The target was a DUF4926 domain-containing protein from Cyanophyceae.

Target sequence: MTQPKLLDTVALLIKLPSDRLSLVEENSLALEELPIGLVGTIVHIYDRDDALCRYLVEFSDSQGREYAMATLQAQDFLVLQYELVTV

Starting antibody Fv: VH: EVQLVQSGAEVKKPGASVKVSCKASGYTRIFKEYHWVRQAPGQGLEWIGGILVNDGFWYYRRKFQGRVTMTADTSTSTVYMELSSLRSEDTAVYYCARVGLPGRYPLGVIYYWGQGTLVTVSS VL: DVQVTQSPSSLSASVGDRVTITCRSSQSLLGPDGYIKLSWYLHKPGKAPQLLIYDASSRASGVPDRFSGSGSGTDFTLTISSLQPEDFATYYCLQSKSSPMTFGQGTKVEIK

Predicted starting complex, target first:
């Protein structure tokens, strides 16, 4: 029942075609579609009075560099953590 | 290097509608969040609303809901704001604005501005 | 909604003066990403607004170092250390933490 929140870690439940992606910086290499299960972070939430939301999710490469963003609906991803488990 | 060029001044009667365009040059694949801001004579800047270009998601200040529509045409790199049921208090300069590049500025920081479009509503 | 209130609404100053403008928010502007969602703009009639300061204290590209911002939480200050002829304008703070985004009412800096 937990609503997705800022800084949640999420995994894609859909493939994201390259035309749904925005670059963090201009990149001459074509962005590939992103696969189901790819992990990203919610970096912004766009709210509206009619309870519609969009979640800006940022994806990083294996070196932790942010390279792509997409605006997603809650149904497009799975929240991997409902509470931060750190000591 | 992103430039925003707006359509020209408009004169309208009360009750009419106006549609202002904002054409962008540069960076077609970079995250595109646009905002519209107005300034009435003798008044400060007022935020009207914003739009996410890639999926058309919009969010408007409540006082404008029902009268404002923001749209985007990605094939022409143009965003639009239409304001209906115009009143004399809608006389203002209307600005389009865009957030800065994500790698250069934090999310949500408005950096690029159009030159403004004067809309005059006279009875 | 988050309100931001500027002070003063106007001031008169001479070239070379130190100018201080304050902006107070009804709620903390610290975002969950660690950035402060407070920016400052300069606006002259007939011109587009110009970003001066973002993240409360960071100067935008090309902004002279006589402009500085400070503050955290709810209280913010824009300082112009030595006013120049091109600095006579209206200045606005903007909170961008919550929708609707809200500008302060503006501070007009005029020639004395």

Every structure here was modelled, and every binding outcome was a prediction drawn from the modelled interface rather than a measurement.

The first trial put histidine in place of H:Phe57 (H: and L: mark the binder's heavy and light chains, each numbered sequentially, and target residues have no prefix). When introduced into this binder, the mutation was predicted to impair binding severely. The phenylalanine, in CDR-H2, had rested against the target's Tyr46, Arg48, Leu52, Cys53 and Arg54, whereas the histidine variant could not be placed reliably on the target. A smaller, more polar ring was probably a poor partner for the tyrosine and the aliphatic stems of the arginines. The starting design remained the baseline.

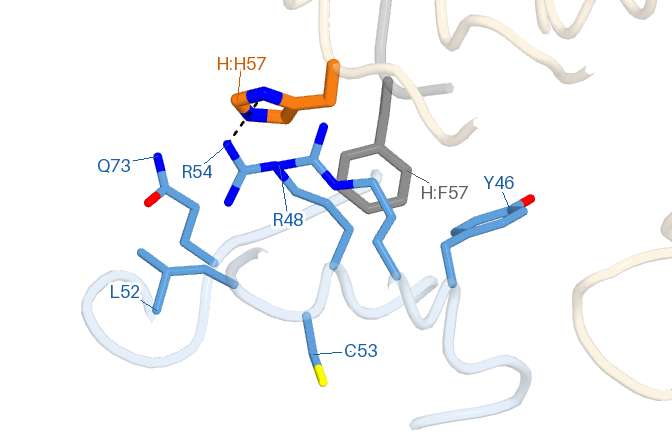
Histidine (orange) in place of H:Phe57 (gray), with target residues including Tyr46, Arg48 and Arg54 in blue. Here and below, any dashes link polar atoms that lie close in one sampled model; some don't hold up in repeat predictions, and the text doesn't count them.

For leucine in place of H:Tyr111, in CDR-H3, predicted binding was about steady. Neither side chain kept up any contact with the target, which probably explained the tolerance. Elsewhere, H:Ile30 lost contact with Leu23, H:Phe31 left Met69, and H:Asp55 gave up its hydrogen bond to Thr71, all without evident cost. The mutation was not carried forward.

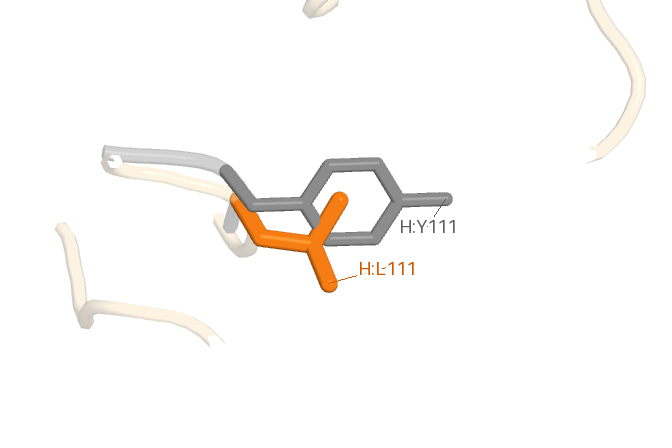
Leucine in place of H:Tyr111, with no target residue near enough to be drawn.

Given phenylalanine in place of H:Glu33, the binder was expected to bind the target far less readily. This CDR-H1 glutamate had both leaned on Tyr46 and formed a hydrogen bond with it, and the variant had no well-defined binding position. Phenylalanine cannot stand in for a carboxylate as a hydrogen-bond acceptor, and its bulk may also have crowded the tyrosine. The glutamate stayed.

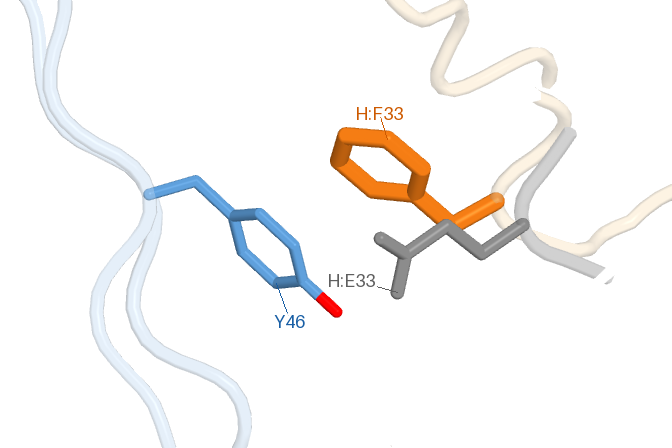
Phenylalanine in place of H:Glu33 beside the target's Tyr46, with the variant laid onto the earlier design's pose.

The variant with isoleucine in place of H:Gly108 was set against the baseline, and its predicted binding was found to be superior. Glycine had made no lasting contact from this CDR-H3 position, while isoleucine reached His44 and Leu56 on the target's strands. H:Leu52 also gained contact with Arg54, although H:Ile30 parted from Leu23 and Glu25, and the hydrogen bond from H:Asp55 to Thr71 was lost. The likely benefit was that a branched hydrophobic side chain covered surface that glycine had left bare. This variant became the baseline.

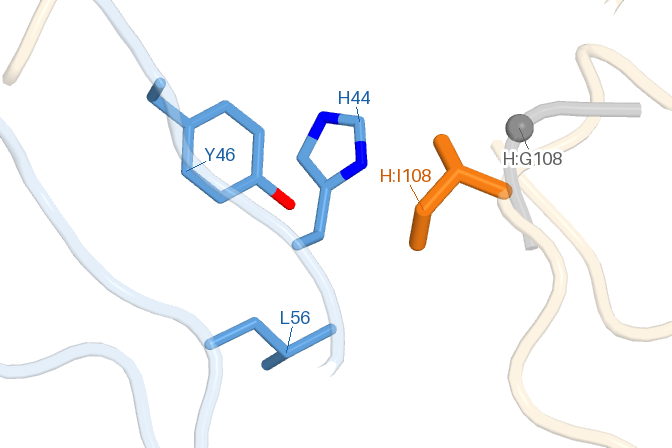
Isoleucine in place of H:Gly108, with the target's His44, Tyr46 and Leu56.

The next trial combined phenylalanine in place of H:Tyr59 with arginine in place of H:Pro106. By the model's reckoning, the variant was a stronger binder than the baseline. In CDR-H2, the ring at H:59 lay against Tyr46 with or without its hydroxyl. In CDR-H3, arginine preserved the proline's contacts with Val43 and Glu58 and added salt bridges to Glu58 and Glu66. Removing a hydroxyl could have made the ring easier to bury, and a positive charge could have suited the acidic patch, but this trial alone could not apportion the credit. Both mutations were carried forward.

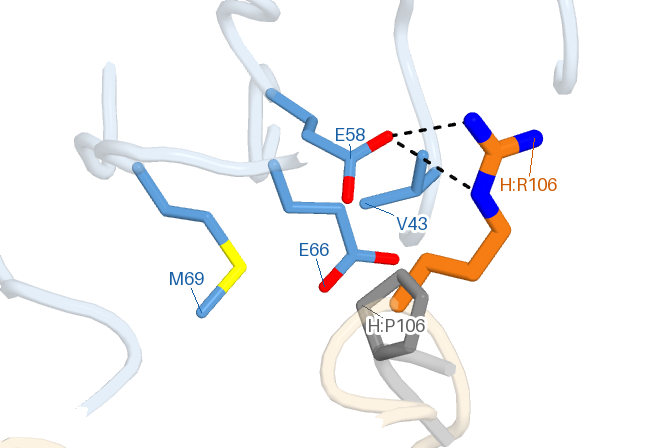
Arginine in place of H:Pro106, with the target's Val43, Glu58, Glu66 and Met69.

Under the reverse mutation, proline in place of H:Arg106, predicted affinity held roughly steady. The salt bridges disappeared, and proline only grazed Glu58, Glu66 and Met69. Meanwhile, H:Asn54 came against Arg20 and hydrogen-bonded to it, and H:Tyr105 met Glu66. Because this variant still had H:Phe59, the result suggested that the phenylalanine accounted for much of the preceding gain. The salt bridges may have done little more than repay the cost of stripping water from the charges, or the new contacts may have compensated for their loss. The baseline kept H:Arg106.

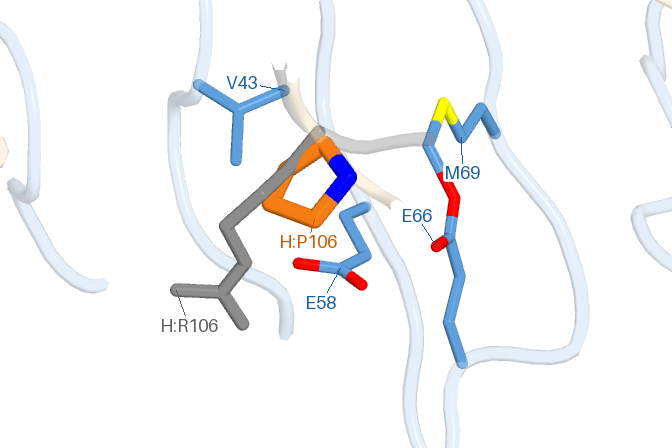
Proline in place of H:Arg106, with the target's Val43, Glu58, Glu66 and Met69.

When introduced into the baseline, histidine in place of H:Phe31 improved predicted binding. Although this CDR-H1 phenylalanine had touched Ser22, Leu56 and Met69 in the starting design, it had no persistent partner in the current baseline. Histidine settled against Leu56 and formed a hydrogen bond with Tyr46. The same exchange had been costly at H:57, but here a ring nitrogen had a partner within reach, which plausibly made the added polarity useful. H:His31 joined the baseline.

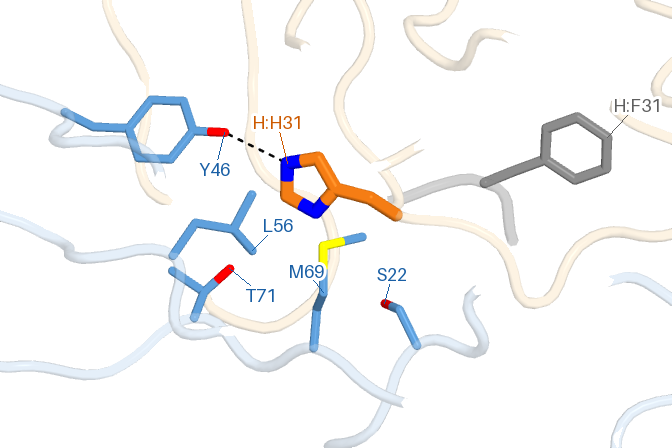
Histidine in place of H:Phe31 among target residues including Ser22, Tyr46 and Leu56, with the old binder laid onto the new pose.

For glutamate in place of H:Trp58, in CDR-H2, computed binding was lower. The backbone hydrogen bond to Arg48 survived, but the packing that tryptophan had provided against that arginine did not. New contacts from H:Leu52 and H:Asp55 to Thr71, and a salt bridge from the framework residue H:Arg62 to Asp49, did not make up the difference. An acid might have seemed a natural partner for Arg48, yet no salt bridge formed between them, and the arginine was apparently better served by a broad aromatic surface. The tryptophan was retained.

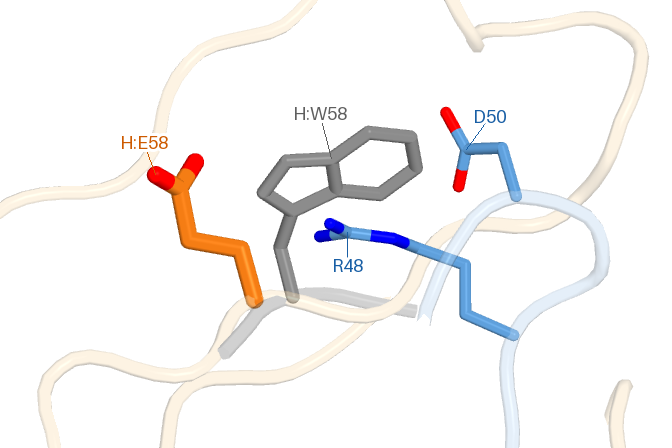
Glutamate in place of H:Trp58, with the target's Arg48 and Asp50.

Carrying tryptophan in place of H:Phe57 and valine in place of H:Arg106, the binder was predicted to bind much less readily. Tryptophan met Tyr46, Arg48 and Arg54, as phenylalanine had. Valine kept the contacts with Val43 and Glu58 and added Met69, but could not form the salt bridge to Glu58. Nearby, H:Tyr105 lost Val24 and H:Ile108 picked up Leu56. These modest changes did not explain so large a decline. The bigger ring may have fitted awkwardly, but neither mutation was tried alone, and neither was kept.

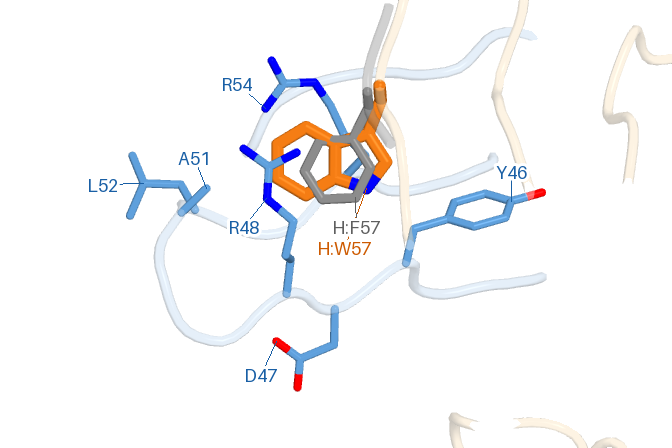
Tryptophan in place of H:Phe57, with target residues including Tyr46, Arg48 and Arg54.

Compared with the baseline, the variant with valine in place of H:Asn54 proved superior in modelled binding. The asparagine, in CDR-H2, had only brushed Asp19 and Arg20, whereas valine sat against Arg20 and Thr71. A compact nonpolar side chain probably suited the arginine's methylene groups and the threonine's methyl group better than an amide with no steady hydrogen-bond partner. H:Val54 was carried forward.

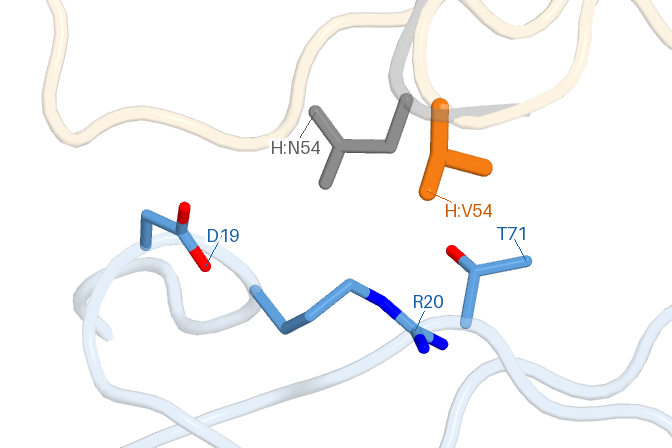
Valine in place of H:Asn54, with the target's Asp19, Arg20 and Thr71.

Leucine in place of H:Glu33 was then paired with serine in place of H:Asp55. As the model judged it, this was a far weaker binder than the baseline. The glutamate had hydrogen-bonded to Tyr46 and the aspartate had formed a salt bridge with Arg54; without the two acids, no dependable arrangement of the complex emerged. The result agreed with the earlier cost of replacing H:Glu33, although the share due to each mutation could not be separated. The baseline was unchanged.

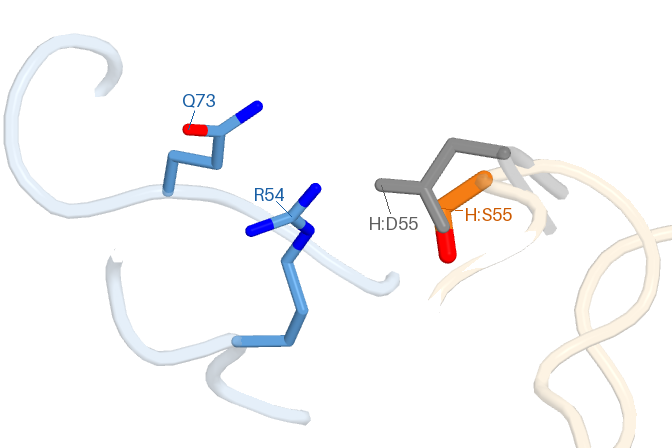
Serine in place of H:Asp55 near the target's Arg54 and Gln73, with the variant laid onto the earlier design's pose.

With tyrosine in place of H:Arg29 and glutamate in place of H:Asp55, predicted affinity went down. In CDR-H1, tyrosine preserved the main-chain hydrogen bond and the packing with Leu23, but lost the arginine's contact with Leu31. Glutamate touched and hydrogen-bonded to Thr71 instead of pairing with Arg54. H:Leu52 also lost Arg54 and H:Val54 lost Thr71, while H:Arg62 gained a salt bridge to Asp49. Conserving the charge at H:55 thus had not conserved the interaction, perhaps because glutamate was too long, though either mutation could have caused the decline. Both were set aside.

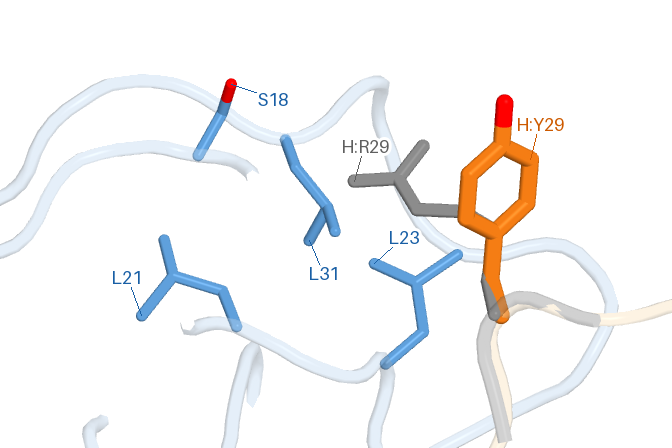
Tyrosine in place of H:Arg29, with the target's Ser18, Leu21, Leu23 and Leu31.

Introducing phenylalanine in place of H:Leu52 greatly impaired predicted binding. This CDR-H2 leucine had lain against Tyr46 and Arg54, and the ring kept Tyr46 but exchanged Arg54 for Thr71. Around it, H:His31 lost its hydrogen bond to Tyr46, H:Val54 lost Thr71, and H:Arg29 lost Leu31. Fresh contacts from H:His31 to Met69, and from H:Phe57 to the target's Leu52 and Cys53, did not compensate. The larger, more rigid side chain seemed to have disturbed its neighbours around Tyr46, and the leucine stayed.

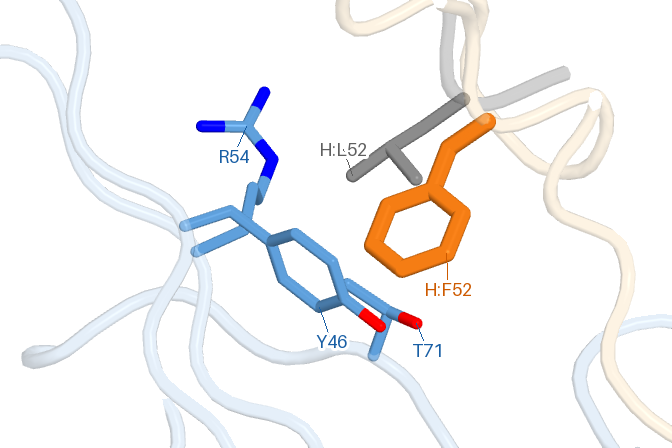
Phenylalanine in place of H:Leu52, with the target's Tyr46, Arg54 and Thr71.

For serine in place of H:His31, modelled binding was lower. Serine made only glancing contact with Ser22, replacing neither the hydrogen bond to Tyr46 nor the packing against Leu56, and H:Arg29 slipped away from Leu31. Taken with the phenylalanine that had first occupied this position, the result suggested that both reach and polarity mattered. Phenylalanine had the size and serine could hydrogen-bond, but only histidine offered both. It remained in the baseline.

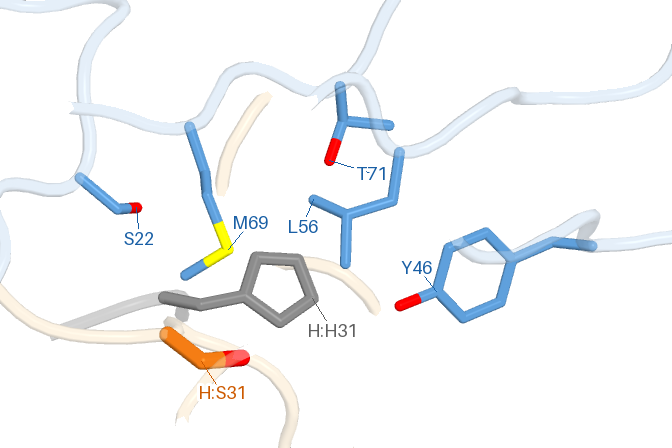
Serine in place of H:His31, with target residues including Ser22, Tyr46 and Leu56.

Given tryptophan in place of both H:Leu52 and H:Asp55, the binder was expected to engage the target far less readily. Leucine had supplied packing against Tyr46 and Arg54, and aspartate the salt bridge to Arg54. The variant's placement was too uncertain for new contacts to be described. Crowding was a plausible cause, in keeping with phenylalanine at H:52, but the lost charge could also have contributed. Neither tryptophan was adopted.

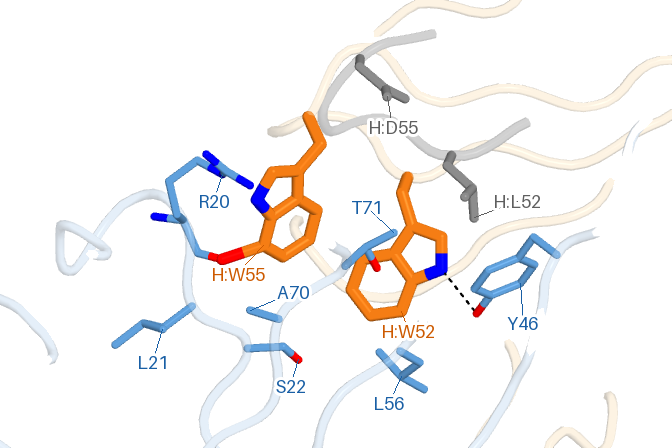
Tryptophans in place of H:Leu52 and H:Asp55, with target residues including Arg20, Tyr46, Leu56 and Thr71.

A variant with histidine in place of H:Pro102 and tyrosine in place of H:Arg106, both in CDR-H3, was set against the baseline, and its predicted binding was inferior. Proline had just skimmed Glu26, and histidine found no stable partner. Tyrosine lay against Val24 and Glu58, without the arginine's salt bridges to Glu58 and Glu66. The binder also shifted on the target: H:Tyr105 lost Val24, H:Phe57 gained the target's Leu52 and Cys53, and H:Arg62 paired with Asp49. Since losing the arginine had been tolerated earlier, the missing charge alone was an unconvincing explanation. A looser loop or an intruding tyrosine might have contributed, and the baseline stood.

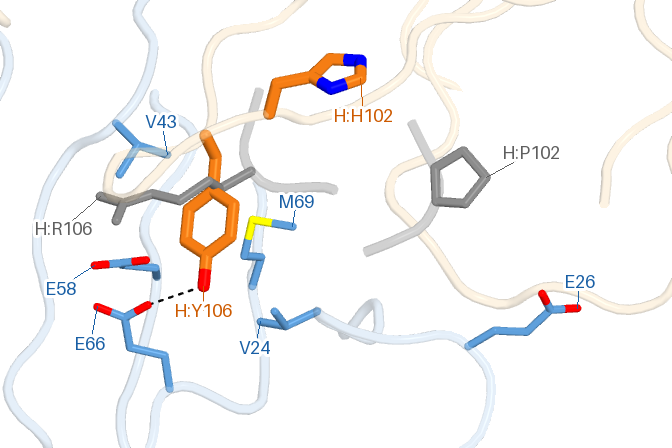
Histidine in place of H:Pro102 and tyrosine in place of H:Arg106, with target residues including Val24, Glu26, Glu58 and Glu66.

The best design of the series carried H:His31, H:Val54, H:Phe59, H:Arg106 and H:Ile108. It ranked far above the starting design in predicted binding, and its interface was modelled with confidence.

Final sequence: VH: EVQLVQSGAEVKKPGASVKVSCKASGYTRIHKEYHWVRQAPGQGLEWIGGILVVDGFWFYRRKFQGRVTMTADTSTSTVYMELSSLRSEDTAVYYCARVGLPGRYRLIVIYYWGQGTLVTVSS VL: DVQVTQSPSSLSASVGDRVTITCRSSQSLLGPDGYIKLSWYLHKPGKAPQLLIYDASSRASGVPDRFSGSGSGTDFTLTISSLQPEDFATYYCLQSKSSPMTFGQGTKVEIK

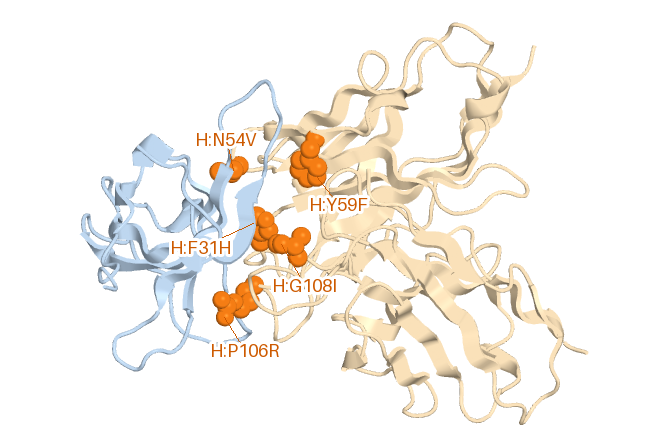
The whole final complex, with the target in pale blue, the binder in pale orange and the side chains that differ from the start as orange spheres.

Overall, the predictions favored a binder that surrounded the target's Tyr46 with closely fitted heavy-chain residues. H:His31 and H:Glu33 supplied hydrogen bonds, while H:Leu52, H:Phe57 and H:Phe59 supplied nonpolar packing. Beside this core, they favored a broad aromatic at H:58 against Arg48, a small hydrophobic residue at H:54 against Arg20 and Thr71, and a branched hydrophobic residue at H:108 against His44. A short acid at H:55 appeared to suit Arg54, although it was never changed alone. Arginine at H:106 complemented Glu58 and Glu66, but proline did about as well. Backbone hydrogen bonds from H:Arg29, H:Gly103 and H:Tyr105 held the loop from Leu23 to Glu26, and L:Pro32 and L:Asp33 touched the patch at Leu6 and Leu7, though no trial isolated the value of these contacts.

The predictions disfavored extra bulk at H:52, a polar ring at H:57, a nonpolar replacement for H:Glu33, a short side chain at H:31, and an acid in place of H:Trp58. They rewarded matching size and chemistry to each position more consistently than simply adding bulk or an opposite charge.